Editing a nanobody against a nuclear transport factor 2 family protein

The target, a nuclear transport factor 2 family protein from Virgibacillus (possibly one domain of it): MNRKQAYDFLTEVYQEILVAMRIEKIPYYFSKNYIQTTDGVSSNITEFTNHISALNEVVNSISISPFYDFLFDEKKQTVTLRYTVAVDKIDGNTGEIEVIAIFELSDNLILRCNEQSCPLNQDEELKQLAKINY

The starting binder, a nanobody: QVQLVESGGGVVQAGGSLRLSCAASGSISNAFIIAWYRQAPGNVRRLVAAIFPKFGFANYEDSVRGRFTISRDNAENTVSLQMNSLKPEDTAIYYCNVDFGGGTRGGSYDSWGQGTQVTVSS

Co-folded model of the target and the binder:
Amino acid sequence: MNRKQAYDFLTEVYQEILVAMRIEKIPYYFSKNYIQTTDGVSSNITEFTNHISALNEVVNSISISPFYDFLFDEKKQTVTLRYTVAVDKIDGNTGEIEVIAIFELSDNLILRCNEQSCPLNQDEELKQLAKINY
Amino acid sequence: QVQLVESGGGVVQAGGSLRLSCAASGSISNAFIIAWYRQAPGNVRRLVAAIFPKFGFANYEDSVRGRFTISRDNAENTVSLQMNSLKPEDTAIYYCNVDFGGGTRGGSYDSWGQGTQVTVSS
Repeated sequence: MNRKQAYDFLTEVYQEILVAMRIEKIPYYFSKNYIQTTDGVSSNITEFTNHISALNEVVNSISISPFYDFLFDEKKQTVTLRYTVAVDKIDGNTGEIEVIAIFELSDNLILRCNEQSCPLNQDEELKQLAKINY
Repeated sequence: QVQLVESGGGVVQAGGSLRLSCAASGSISNAFIIAWYRQAPGNVRRLVAAIFPKFGFANYEDSVRGRFTISRDNAENTVSLQMNSLKPEDTAIYYCNVDFGGGTRGGSYDSWGQGTQVTVSS
């Protein structure tokens, strides 16, 4: 892929798989040998698929921001990107998570992802409570 | 919604070639994803190859990469799968699929053919 293709491809992947949770489409975008590492925990394609299915049972909606740090190495087919996830849970709770991820592409499929996540809303609430006490 | 009819299946010796064709009853030029699947006896239907018209590239299952080529002809409303260097493990019913987007899981907006048998003898 070139840079524009990689940006548009990963945007479609997130819209179809995470936002719309169309798990039957996972084979269109991901290698059968896919490994995802999230916050130091690794999952294969089967476990990844099960995680998306589990999200579908506990959320009303998920949305993502545009990618605001998109770095692409065309020779290595490797993407580094950052974005924010907004989650609306069935129980009425909401949350925002910032994600930084590195994707390795091979043969126009996602082969690997290594990502870190940071919950945003809890940090702000703790900061406000600490200020009230002081 | 378009109708899809596969043809070109048959019996072939290992190392041989077949070309599958899928005729669509209407335009596929605006398709979101165009794919071939296969189902071996006693197994689930699995993705073999897909075209993404928007990106202009194709994806392949690892076991067929370099041997199979998916293509489309918008003027003829056909999808093809060129299958070279065939192996006994390629024996399956092959299905054509066209996804026009906008569907829910399970595809209110995709179409399937009835399948064509491919048998590869050793």

The site includes the target's helical residues Q5, D8, F9, E12, E16, Y28 and Y29, along with loop residues such as M1, R22 and N108. The binder meets it with all three CDR loops and part of its framework. Numbering is sequential along each chain rather than by an antibody scheme. Every complex here is a model, and every outcome a prediction drawn from such models, with nothing measured.

1. What does F57->I do in the binder's CDR2? It outperforms the starting design in silico by a wide margin. Isoleucine keeps the phenylalanine's packing against the target's M1, F9 and N108 and adds Q5, although binder F32 loses target E12. A compact, branched hydrophobe probably fits here better than a flat ring. This candidate becomes the current lead.

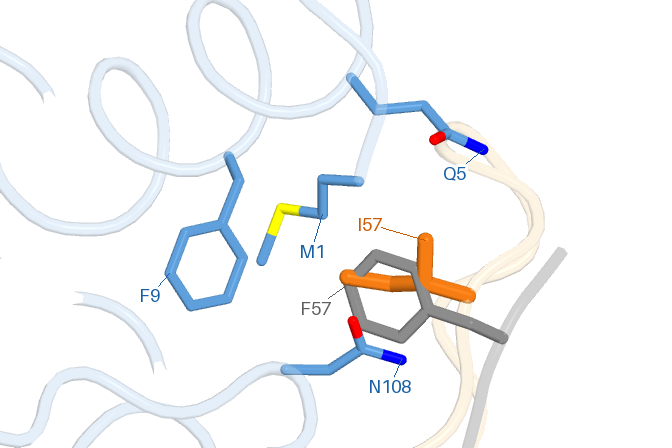
F57->I beside target M1, Q5, F9 and N108, with the old side chain gray, the new one orange and target residues blue. Each close-up shows one of several predicted models, with close polar atoms joined by dashes; the discussion ignores those that don't recur across predictions.

2. How does F52->Y, also in CDR2, fare? The calculation strongly disfavors it. Tyrosine still packs against target Y28 and Y29 and adds a hydrogen bond to the Y28 backbone, but loses contact with F9. The hydroxyl may be awkward to accommodate among these aromatic rings.

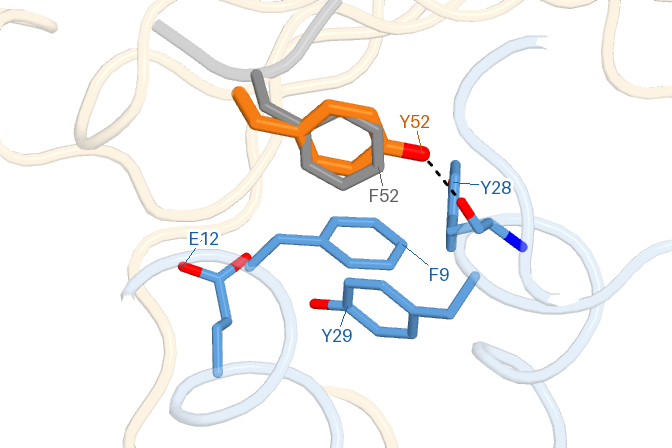
F52->Y with target F9, E12, Y28 and Y29.

3. What follows from A58->T in CDR2? The edit is predicted to be severely damaging. Alanine's backbone hydrogen-bonds to target N108, whereas the threonine candidate cannot be placed reliably on the target. Branching so near the backbone may disturb the local geometry.

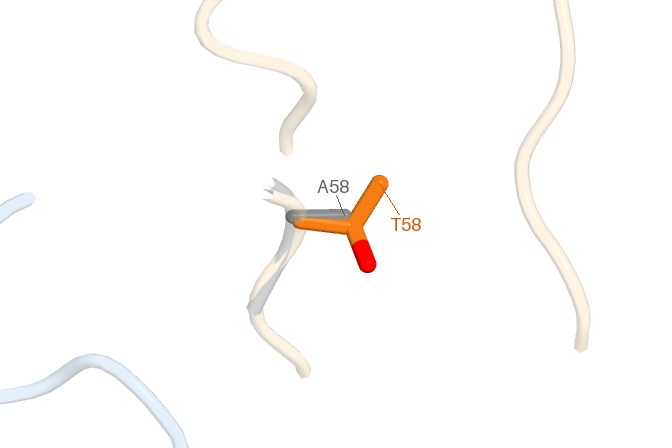
A58->T, with no target residue near enough to draw.

4. Moving to CDR3, what about G102->S? It is predicted to be tolerated, with no real gain. Glycine only grazes target R22, while serine hydrogen-bonds to both E16 and R22. Binder F32 and I33 also pick up target E12 and Y29. The extra contacts bring no advantage, and the current lead stands.

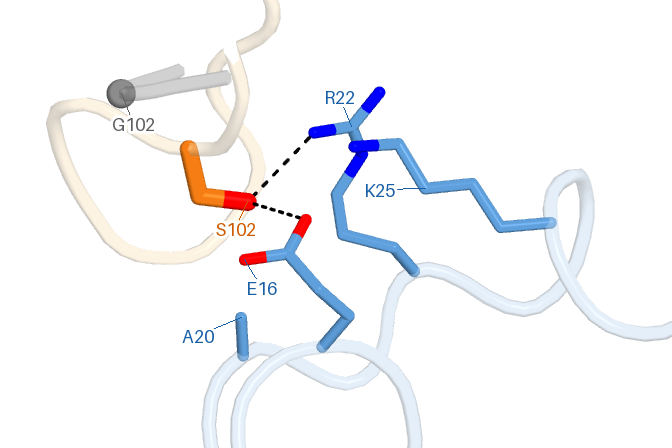
G102->S with target E16, A20, R22 and K25.

5. Back in CDR2, how does I57->R compare? It underperforms badly in silico. Isoleucine sits against target M1, Q5, F9 and N108, but with arginine the model finds no dependable binding arrangement. A long, charged side chain seems ill suited to this partly hydrophobic spot.

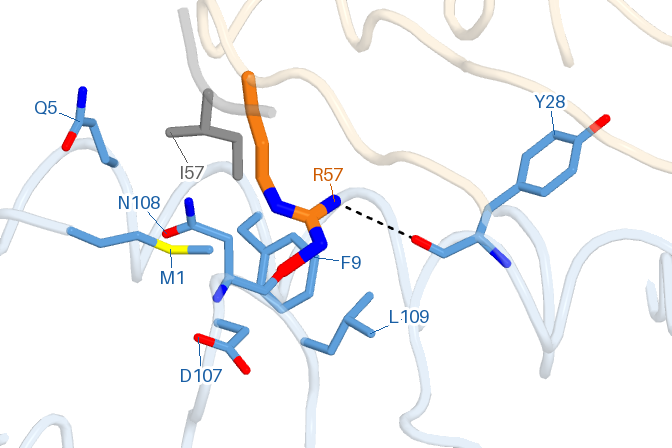
I57->R with nearby target residues, including M1, Q5, F9 and N108.

6. What does G102->L bring to CDR3? The calculation disfavors it. Glycine's faint contact with target R22 gives way to an equally faint one with E16, though binder F32 regains target E12. Since serine is tolerated, the likely trouble is hydrophobic bulk among charged neighbors.

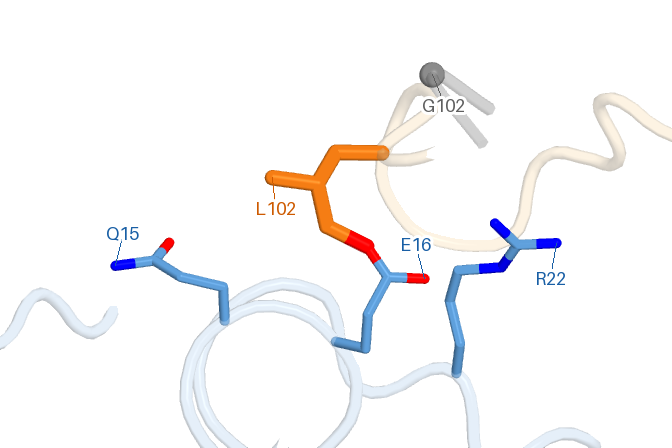
G102->L with target Q15, E16 and R22.

7. And N59->I, in CDR2? This is predicted to be highly damaging. Asparagine hydrogen-bonds to the backbone of target Y28 while packing against N108 and L109. Isoleucine's side chain cannot make that bond, which may be why the modeled complex becomes uncertain.

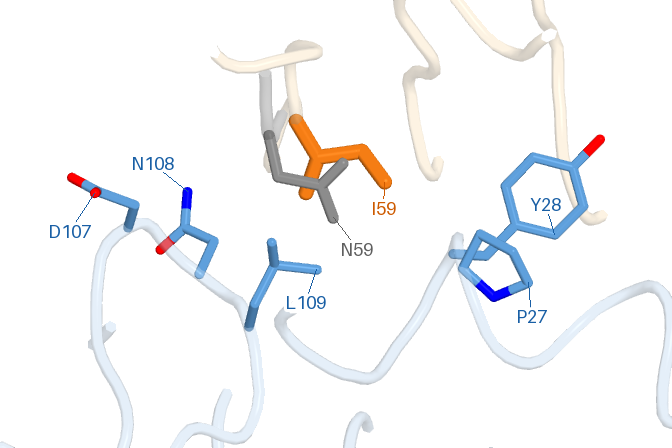
N59->I with target P27, Y28, D107, N108 and L109.

8. What comes of T104->Q in CDR3? The candidate runs level with the current lead in silico and is not kept. Threonine only brushes target R22, and glutamine finds no consistent partner. Despite some added packing by binder F32, I33 and D99, little changes, which suggests a peripheral position.

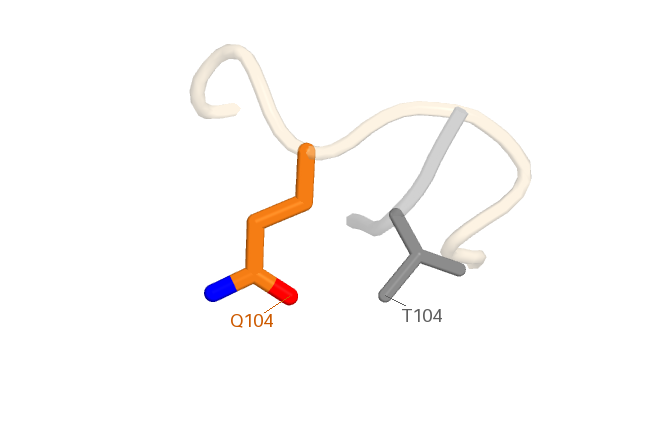
T104->Q, with the old binder laid onto the new pose and no target residue near enough to draw.

9. How is G106->R, further along CDR3, judged? It is disfavored by the calculation. Glycine makes a backbone-to-backbone hydrogen bond with target A20, and arginine replaces it with nothing lasting. Binder G107 also loses its backbone bond to target R22.

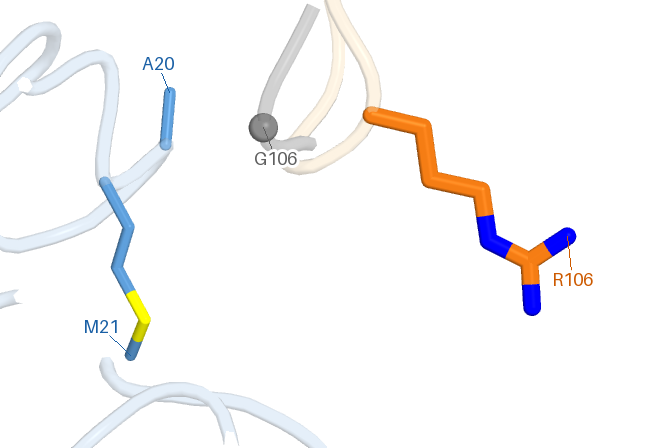
G106->R with target A20 and M21.

10. What about G106->I at the same position? It also underperforms in silico. The bonds to target A20 and R22 vanish again, and binder I57 slips off target Q5. With charged and hydrophobic replacements faring alike, the loop probably depends on glycine's small size or backbone freedom.

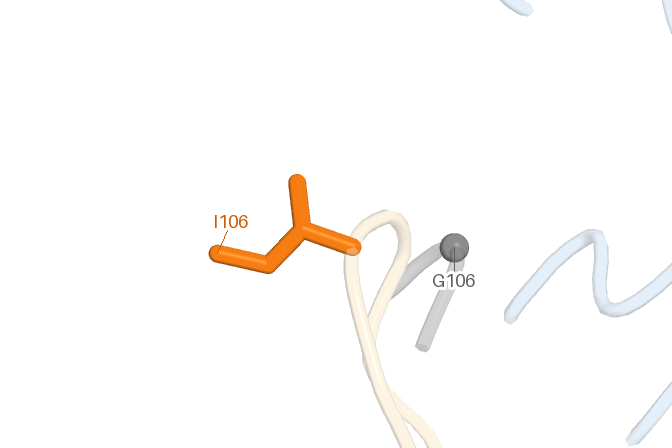
G106->I, with the old binder laid onto the new pose and no target residue close enough to show.

11. In CDR1, what does F32->K do? It is predicted to be advantageous. Phenylalanine merely packs against target E16, whereas lysine forms a salt bridge with it, plausibly a better match for an acidic helix face. CDR3 also shifts: binder R105 trades target A20 for N56, S108 reaches target E24, and G107 releases target R22. This is now the current lead.

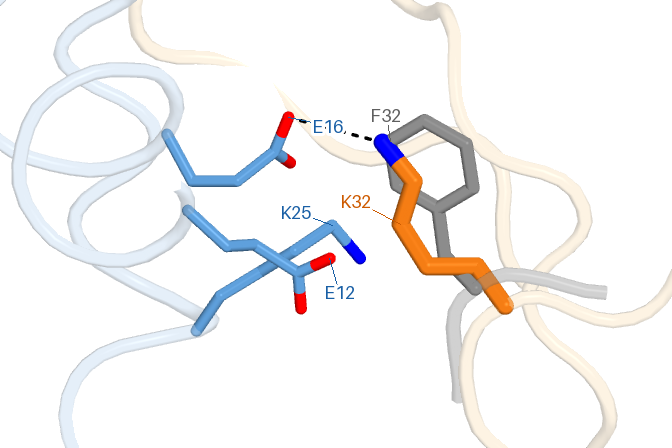
F32->K with target E12, E16 and K25.

12. Next door in CDR1, how does I33->L turn out? The calculation favors the current lead over it. Both isomers pack against target Y28, and the only loss is a distant one, between binder S108 and target E24. Side-chain shape may matter, but the contacts do not explain the result.

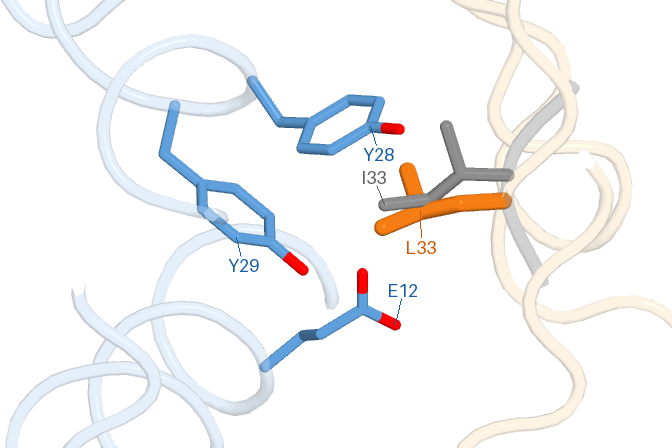
I33->L with target E12, Y28 and Y29.

13. Returning to CDR2, what of A58->H? It underperforms by a long way in silico. Alanine's backbone bond to target N108 dwindles to a glancing contact. Binder I57 loses target Q5, and framework R65 loses its salt bridge to target D107. Taken with threonine, this suggests that position 58 needs to stay small.

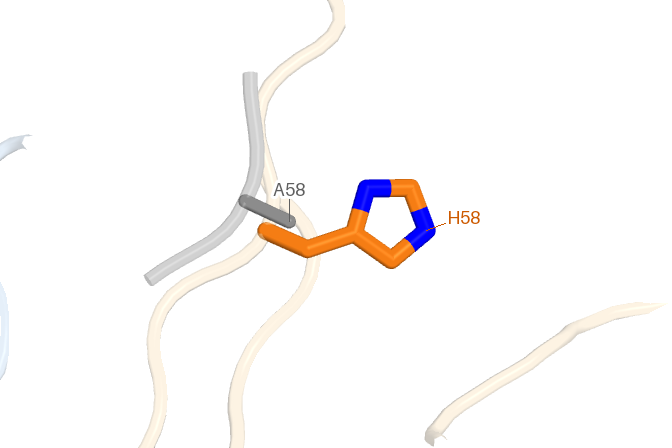
A58->H, with no target residue within drawing range.

14. What happens with F55->R in CDR2? The predicted damage is severe. Phenylalanine packs against target D8, F9 and E12, and its backbone hydrogen-bonds to Q5. Arginine leaves the model without a trustworthy placement. Despite the nearby acids, a nonpolar side chain against F9 seems to matter more than charge pairing.

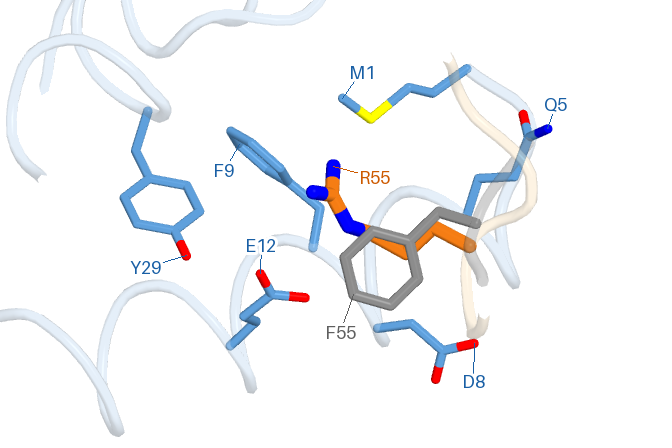
F55->R with nearby target residues, including Q5, D8, F9 and E12.

15. And F55->L at that position? The calculation favors it. Leucine keeps the backbone bond to target Q5 and the packing on D8 and F9, giving up E12. Binder N59 gains a hydrogen bond to the backbone of target N108, while R105 loses its packing on target N56. A smaller hydrophobe may let CDR2 seat better. The candidate takes over as the current lead.

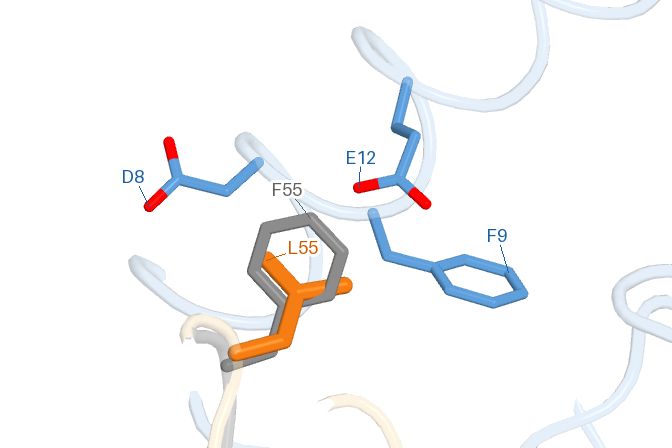
F55->L with target D8, F9 and E12.

16. How does F52->Y fare in this updated CDR2? It is predicted to be damaging, though less so than before. Tyrosine again keeps target Y28 and Y29 and bonds to the Y28 backbone, and binder D99 gains a salt bridge to target R22. However, binder N59 loses both its bond and its packing with target N108, so the hydroxyl may be unsettling its neighbors.

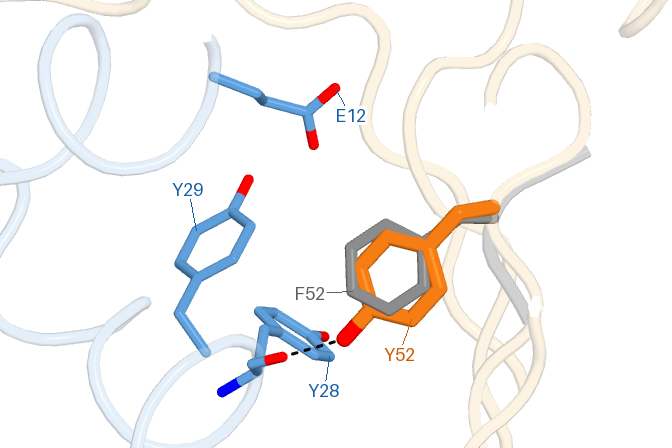
F52->Y with target E12, Y28 and Y29.

17. What does the charge reversal R105->D do in CDR3? It is predicted to be tolerated, with essentially no change. Arginine packs against target M21 and hydrogen-bonds to N56, while aspartate holds no stable contact. Those interactions apparently contribute little, and the current lead stays.

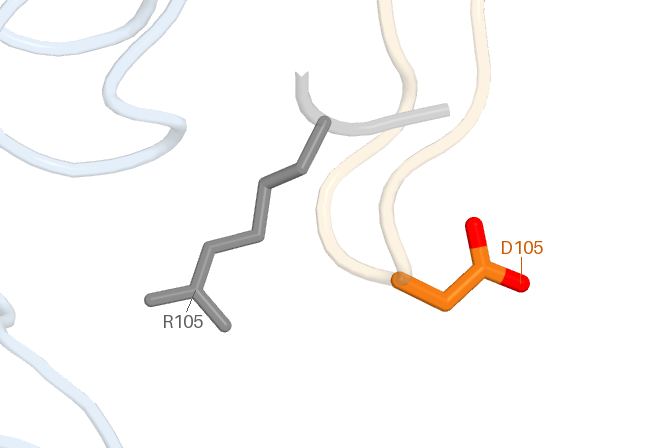
R105->D, with the old binder laid onto the new pose and no target residue near enough to draw.

18. How does I57->T in CDR2 compare? It underperforms in silico. Threonine keeps target M1 and Q5 but loses F9 and N108, and binder N59 also lets go of N108. One gain in comfort, binder D99 no longer lying near the like charge of target E16, does not compensate. Threonine is branched like isoleucine but probably too short and polar.

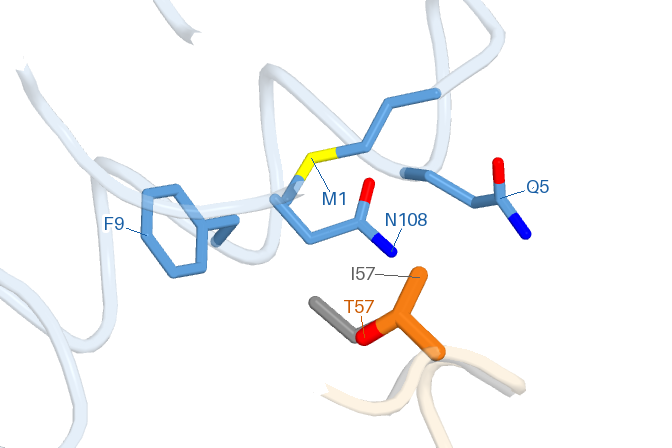
I57->T with target M1, Q5, F9 and N108.

The best design overall carries F32->K + F55->L + F57->I and far outperforms the start in silico, with a confidently modeled interface: QVQLVESGGGVVQAGGSLRLSCAASGSISNAKIIAWYRQAPGNVRRLVAAIFPKLGIANYEDSVRGRFTISRDNAENTVSLQMNSLKPEDTAIYYCNVDFGGGTRGGSYDSWGQGTQVTVSS

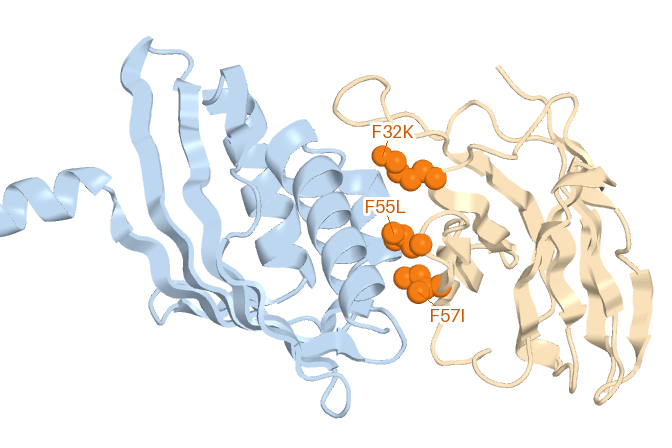
The final complex, with the target pale blue, the binder pale orange and the side chains that differ from the start as orange spheres.

What does this target want from a binder? The predictions favor a hydrophobic cradle for its Y28, built from binder I33, A35, Y37, L47, A50 and F52, with Y37 adding a hydrogen bond. Within it, isoleucine is preferred to leucine at 33, and phenylalanine to tyrosine at 52. Against target F9 they favor medium-sized aliphatic side chains, leucine at 55 and isoleucine at 57, over aromatic rings. Binder A58 and N59 complete this stretch, one small and the other polar, hydrogen-bonding to target N108 and, through N59, to the Y28 backbone.

Around that core, the predictions favor lysine at binder position 32, facing target E16. The final model also pairs binder D62, R65 and D99 with target K32, D107 and K25 respectively, though these positions are untested. CDR3 tolerates the edits tried at 104 and 105, and serine at 102, but prefers glycine at 106. The calculation argues against arginine at 55 or 57, threonine at 57, larger residues at 58, and hydrophobic bulk at 59 or 102. It also cautions against judging an edit by its new hydrogen bonds alone, since those gained at 52 and 102 bring no predicted benefit.